# Fitting a nanobody to the ribonuclease VapC

How does one small protein cover a surface that is both greasy and charged? This largely helical site on ribonuclease VapC from Cyanophyceae mixes leucines, isoleucines and phenylalanines with arginines and polar amides. A binder has to bury the hydrocarbon without leaving those polar groups short of partners.

The target sequence: MTYLLDSNVCIRLINNSSRAVTTRLAAQQPEDIYVSTITQLELYYGAYRSAQHSRNLEILQRFFSQFTIISLEPETARVAGRIRAELAAIGKPIGPNDLQIAAIAVANNLILVTHNVREFNRVNGLLLEDWDQEEA

The starting nanobody (VHH): QVQLQESGGGLVQPGGSLRLSCAASGSTFDDILVGWYRQVPGKERELVATIDSDDDAEFADSARGRFTISRGNAKNTVYLQMNNLKPEDTAVYYCWSYSYDYGPFLTWGQGTQVTVSS

The predicted pose of the binder on its target:
Amino acid sequence: MTYLLDSNVCIRLINNSSRAVTTRLAAQQPEDIYVSTITQLELYYGAYRSAQHSRNLEILQRFFSQFTIISLEPETARVAGRIRAELAAIGKPIGPNDLQIAAIAVANNLILVTHNVREFNRVNGLLLEDWDQEEA
Amino acid sequence: QVQLQESGGGLVQPGGSLRLSCAASGSTFDDILVGWYRQVPGKERELVATIDSDDDAEFADSARGRFTISRGNAKNTVYLQMNNLKPEDTAVYYCWSYSYDYGPFLTWGQGTQVTVSS
Repeated sequence: MTYLLDSNVCIRLINNSSRAVTTRLAAQQPEDIYVSTITQLELYYGAYRSAQHSRNLEILQRFFSQFTIISLEPETARVAGRIRAELAAIGKPIGPNDLQIAAIAVANNLILVTHNVREFNRVNGLLLEDWDQEEA
Repeated sequence: QVQLQESGGGLVQPGGSLRLSCAASGSTFDDILVGWYRQVPGKERELVATIDSDDDAEFADSARGRFTISRGNAKNTVYLQMNNLKPEDTAVYYCWSYSYDYGPFLTWGQGTQVTVSS
């Protein structure tokens, strides 16, 4: 199974705020875990806004070094356009960063790990897991 | 950076017991989550047990009631006591930890073989 972590899941790992998420991650092989450059952007923004820039940047660099980093590619842009149009047609748009993360997951056949299931569940073709819940 | 060294694996008869050890070097297991998973070649990894900094243990259904997990007095060792072993417990057992030495980082050991056969 190959997974893409959303930004909030990464924050919970960094802050050690969910035993369930950490335990599920520990059971995966490192090469099966992806983090997008969109998530990097969001977390680096947070670090540069903090009172402790240097420490938070070091934490992020070490955290990201464990995972495979994935970017939005040209084919992914086509997928993002489709998703945006589909959600607009039902009057339920998604935020632009979440749209890109969802498109990366769909285009690369990754399971998106997120606690925000209600928002992402609207995206056709997106596989989701919520690691903050016990396995069914 | 924390490094993990597993020991205590081996060959045992059904119904027997083994105690696996996971020793940390470079730091202790204070304020971290530690656990064990096991893997049979060609199969997915299976969580076995975890222990948090408050010594709260959690177990997979396959281990509950037969296995216990504990910390050593020096807080640099975690034990997995495996009782009433069955052939289906045969696997490589891996210790893992999530620690904050030099930032949050997930670490795995090299694994120790447990073989349960008559």

All structures and outcomes here come from a structure prediction model, so real binding may differ. Residues are numbered sequentially along each chain, without an antibody scheme, and belong to the binder unless marked as the target's. Each mutant is built on and compared with the reference, the best design so far.

## G103F

Q: Does G103F improve binding to the target?

A: No, the prediction is a regression. In the CDR3 loop, G103 only grazes target R62. Phenylalanine packs against that arginine, but neighbors Y100 and Y102 lose hydrogen bonds and P104 leaves target I14, suggesting that the ring displaces the loop. The starting design remains the reference.

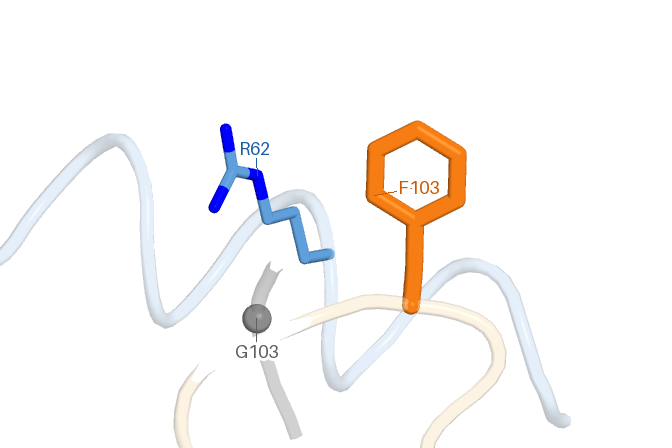
G103F beside target R62, with the old binder laid onto the new pose, the old side chain gray, the new one orange and the target's residues blue. Throughout, dashed lines are the polar contacts of just the one model drawn; only those that persist from model to model count as bonds in the text.

## L33F, A57T and Y100N

Q: Is the mutant with L33F, A57T and Y100N a stronger or weaker binder than the reference?

A: Much weaker, as modelled. In the reference, L33 in CDR1 rests against target R19 and T22, A57 in CDR2 skims target R19, and Y100 in CDR3 hydrogen-bonds to the backbone of target N16. The mutant cannot be placed reliably, and no single substitution can be blamed.

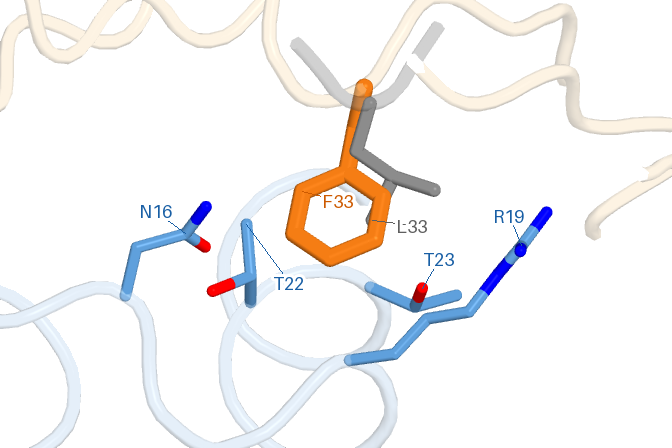
L33F with target N16, R19, T22 and T23.

## Y100E and Y102R

Q: Do Y100E and Y102R improve, impair or maintain binding?

A: They likely maintain it. E100 still lies against target N16, while R102 makes only glancing contacts. Both positions lose a hydrogen bond, so those bonds appear dispensable in this combination. The reference stands.

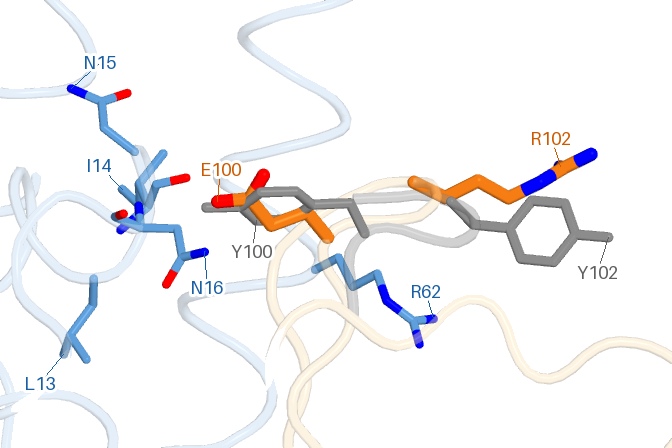
Y100E and Y102R near target L13 through N16 and R62.

## L33P and D101P

Q: Are L33P and D101P likely to reinforce the interaction?

A: No, they are predicted to undermine it severely. L33 originally contacts target R19 and T22, and D101 in CDR3 brushes target R62, but the mutant has no trustworthy pose. Proline restricts the backbone and could distort either loop.

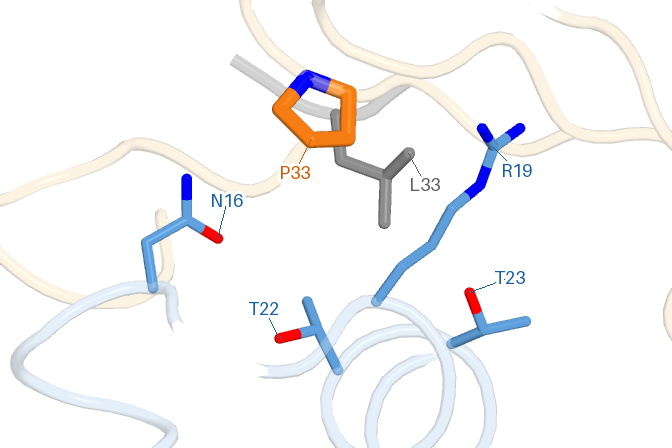
L33P laid onto the earlier design's pose, with target N16, R19, T22 and T23.

## E58K and D101E

Q: A quick check on E58K with D101E: gain, loss or wash?

A: A predicted gain. Position 58 in CDR2 trades its salt bridge with target R19 for one with target E135, and also reaches target A136. The lysine sits near the like charge of target R19, but D56 now forms a salt bridge with that arginine, which may compensate. E101 makes no lasting contact, though its contribution cannot be separated. Both substitutions enter the reference.

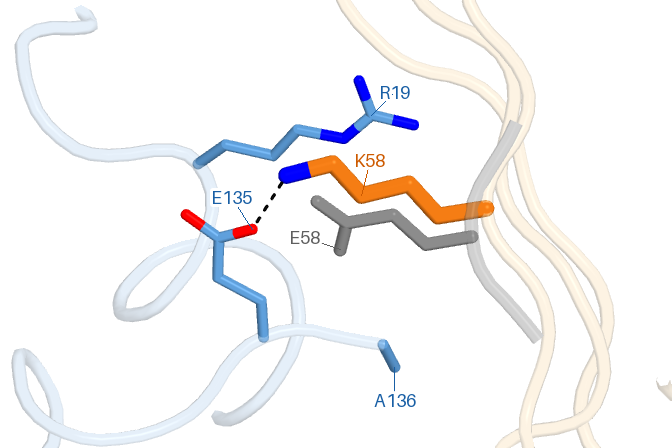
E58K with target R19, E135 and A136.

## G103F on the updated reference

Q: Is G103F tolerated here without loss of affinity?

A: No, predicted affinity falls. The glycine's backbone hydrogen bond to target R62 gives way to ring packing, while P104 loses target I59 and F105 loses target R62. Again the ring seems to gain its contact at its neighbors' expense.

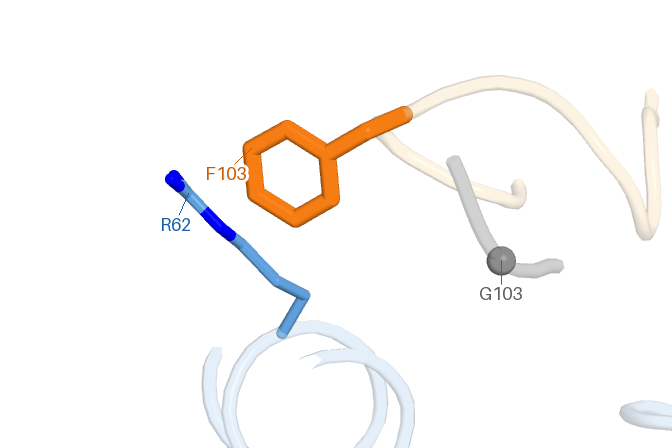
G103F and target R62, with the old binder laid onto the new pose.

## F59A

Q: Does F59A represent an improvement?

A: No, modelled binding is neither better nor worse. Either side chain at this CDR2 position just brushes target A136, so the ring probably adds little to the interface. The reference keeps F59.

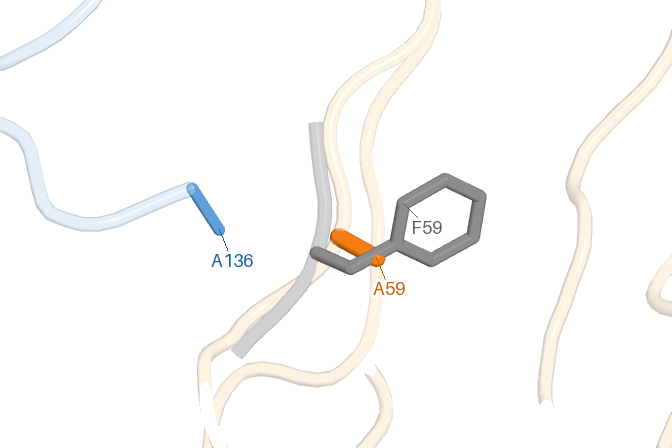
F59A beside target A136.

## K58L

Q: Does K58L bind more strongly or more weakly than the reference?

A: More weakly, by prediction. Leucine still leans on target R19 and removes the charge repulsion, but cannot pair with target E135. The salt bridge from D56 to target R19 also disappears, suggesting that the charge network is worth more than the repulsion costs.

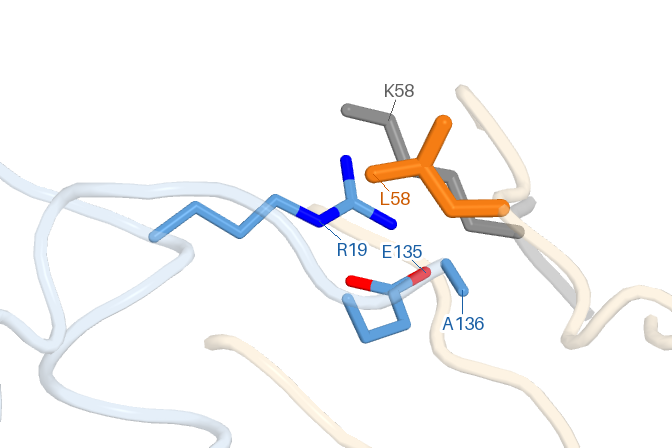
K58L with target R19, E135 and A136.

## G103L, P104Q and L106F

Q: Should G103L, P104Q and L106F improve, impair or maintain binding?

A: They likely improve it. L103 takes over two jobs from P104, packing against target I14 and making a backbone hydrogen bond to target Q66, while Q104 hardly participates. F106 keeps leucine's contacts with target L25 and A26 and adds target P30 and F67, though it loses a hydrogen bond. Fuller hydrophobic coverage may explain the joint gain. All three join the reference.

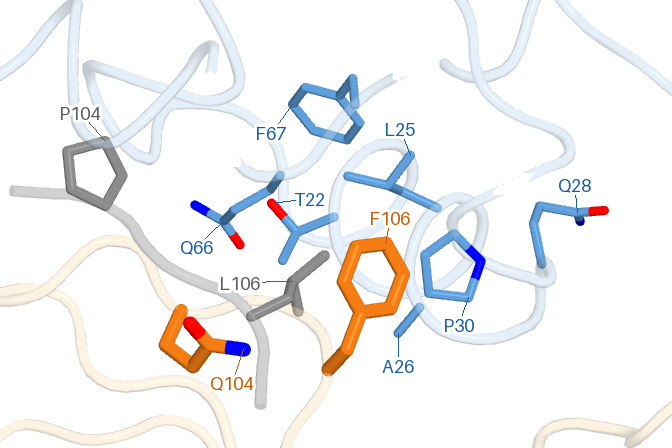
L106F and P104Q among target residues including L25, A26, P30, Q66 and F67.

## Y100W, L103S and F105G

Q: Is the interaction likely to be reinforced by Y100W, L103S and F105G?

A: No, it is expected to suffer badly. F105 in CDR3 nestles among target L13, T22, L25, F63, Q66 and F67, a space glycine cannot fill. W100 finds target I14, R62 and F63, and S103 hydrogen-bonds to target R62, apparently without compensating. The missing ring is a plausible cause, but is not tested alone.

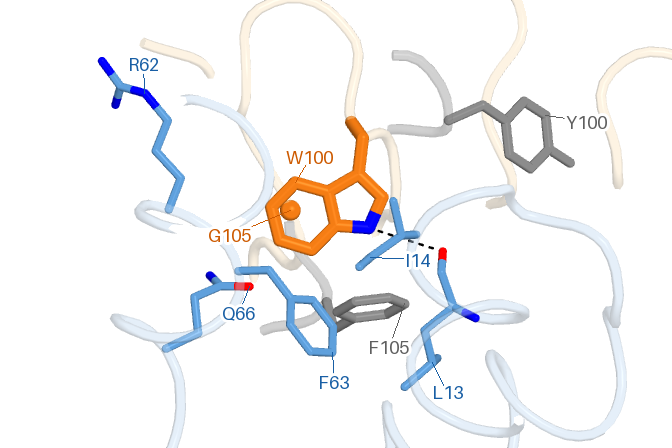
F105G and Y100W with target L13, I14, R62, F63 and Q66, the old binder laid onto the new pose.

## I32Q

Q: Is I32Q a gain, a loss or a wash?

A: A computed loss. Neither residue at this CDR1 position holds on to the target, so direct contacts do not explain it. Elsewhere, framework Y37 loses its hydrogen bond to the backbone of target T23 and W96 leaves target T22, hinting at a shifted pose.

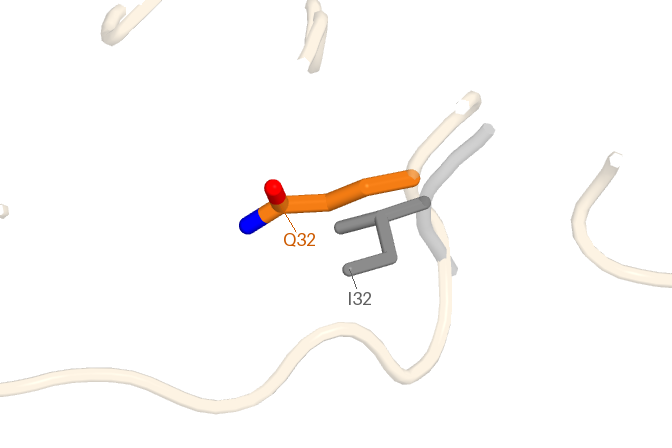
I32Q, with no target residue close enough to draw.

## Y102S

Q: Can the binder accept Y102S without losing affinity?

A: Yes, and predicted affinity even improves. Tyrosine and serine both merely graze target R62 from CDR3, and K58 loses its contact with target A136, so the contacts offer no clear reason. S102 is carried forward.

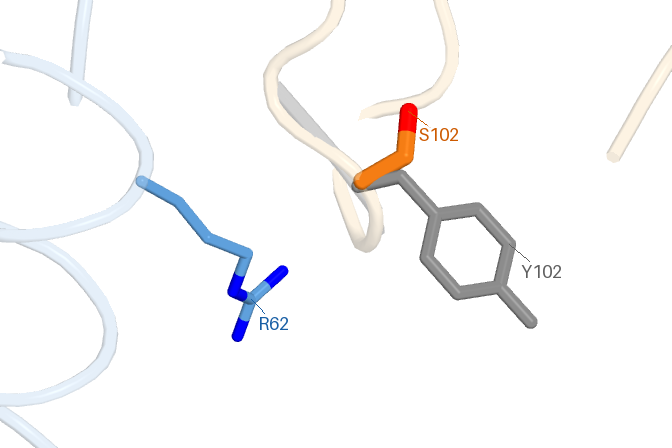
Y102S beside target R62.

## D30G

Q: Is D30G an improvement in binding?

A: No, the prediction is about level. This CDR1 position has no persistent target contact with or without its charge, which fits the neutral result. The reference keeps D30.

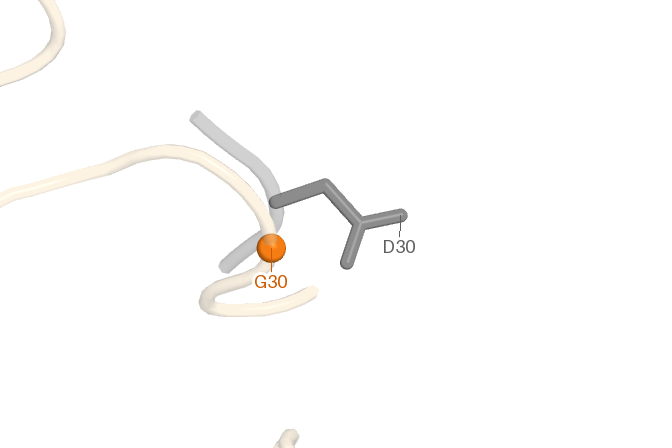
D30G, with no target residue within drawing range.

## F106Y

Q: Is the F106Y mutant a stronger or weaker binder than the reference?

A: Far weaker, in the model. F106 sits against target L25, A26, P30 and F67, whereas tyrosine keeps no stable contact, and neighboring F105 loses part of its packing. The added hydroxyl is probably hard to accommodate in this nonpolar patch.

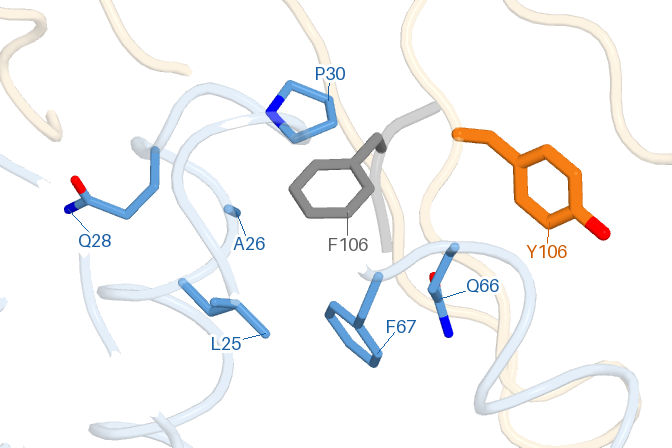
F106Y with target L25, A26, Q28, P30, Q66 and F67.

## S102N and L103I

Q: Would S102N with L103I improve, impair or maintain binding?

A: The pair likely impairs it sharply. L103 contacts target I14 and I59 and hydrogen-bonds through its backbone to target Q66. Isoleucine instead lies against target E58, I59 and R62, while N102 loses serine's faint touch on target R62. Isoleucine's branching next to the backbone may redirect the loop, although S102N could also contribute.

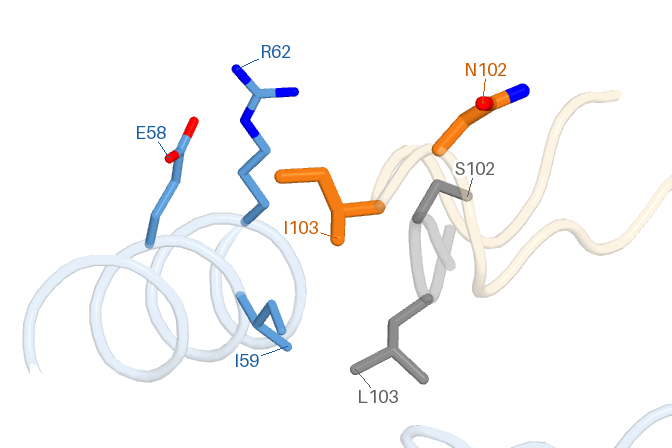
L103I and S102N with target E58, I59 and R62, the old binder laid onto the new pose.

## L33G

Q: Is L33G likely to strengthen the interaction?

A: No, it is predicted to weaken it greatly. Glycine removes the packing against target R19, and framework L47 loses target T23. Leucine may support the arginine's hydrocarbon stem, and glycine may also loosen CDR1.

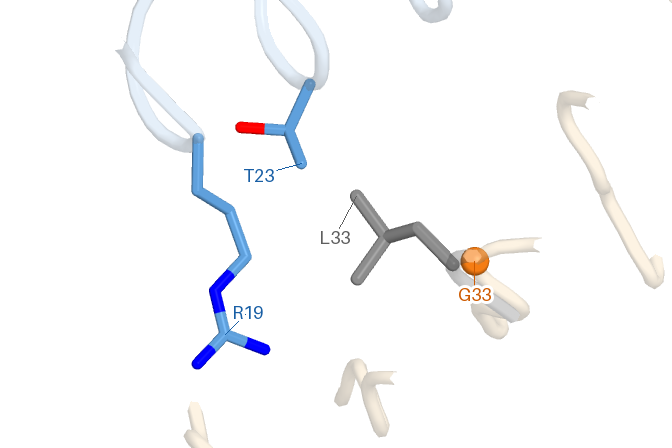
L33G with target R19 and T23.

## Y98R

Q: Gain, loss or wash for Y98R?

A: A large predicted loss. Y98 in CDR3 hydrogen-bonds to the backbone of target L13 and rests on target N16 and T22. With arginine, no dependable pose emerges. Losing the ring and adding positive charge to an arginine-bearing site are both possible causes.

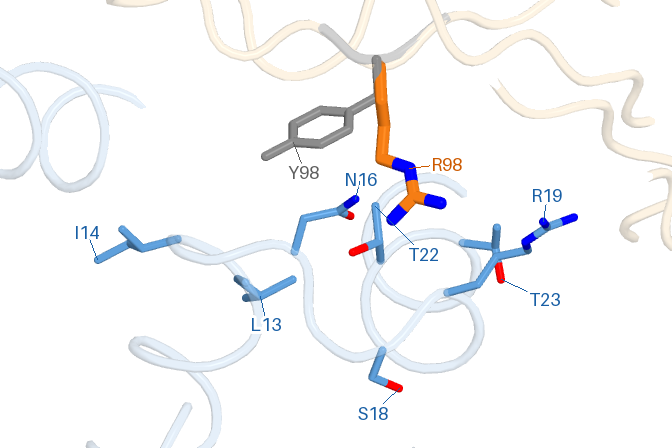
Y98R laid onto the earlier design's pose, with target residues including L13, N16, R19 and T22.

## V34S

Q: Is V34S tolerated without a drop in affinity?

A: Yes, and computed affinity rises. Neither residue at this CDR1 position steadily touches the target, so the effect is presumably indirect. Y37 gains packing against target A26 and T50 a backbone hydrogen bond to target R19, while Y98 loses its bond to target L13 and L103 leaves target I59. S34 joins the reference.

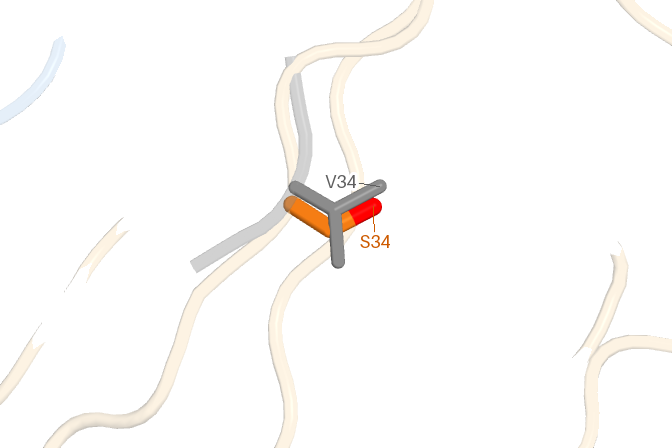
V34S, with no target residue near enough to show.

## What this target wants from a binder

The best design carries V34S, E58K, D101E, Y102S, G103L, P104Q and L106F. It has a confidently modelled interface and is predicted to bind far better than the start.

Its sequence: QVQLQESGGGLVQPGGSLRLSCAASGSTFDDILSGWYRQVPGKERELVATIDSDDDAKFADSARGRFTISRGNAKNTVYLQMNNLKPEDTAVYYCWSYSYESLQFFTWGQGTQVTVSS

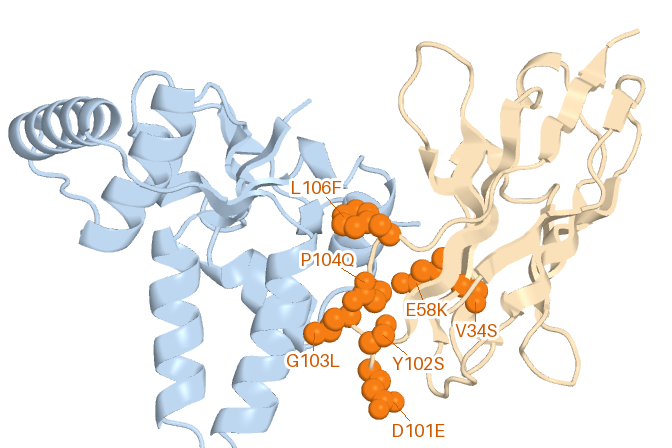
The whole final complex, with the target pale blue, the binder pale orange and side chains that differ from the start as orange spheres.

The predictions favor a hydrophobic CDR3 face: leucine at 103 against target I14, phenylalanine at 105 among target L13, L25, F63 and F67, and phenylalanine at 106 reaching target P30. The aromatic residues Y37, W96, Y98 and W108 extend the interface over target N16, T22, T23 and A26.

Around target R19, they favor L33 for packing, T50 for hydrogen bonds, and acidic D52 and D56 for salt bridges. Lysine beats leucine at 58, although its bridge to target E135 is absent from the final model. Serine is favored at 34 and 102, despite little or no direct contact.

The substitutions to avoid, on these predictions, are L33G, Y98R and F106Y above all, followed by G103F, K58L and I32Q. Positions 30 and 59 tolerate the smaller residues tried, but I32Q warns that a residue without target contacts is not always free to change.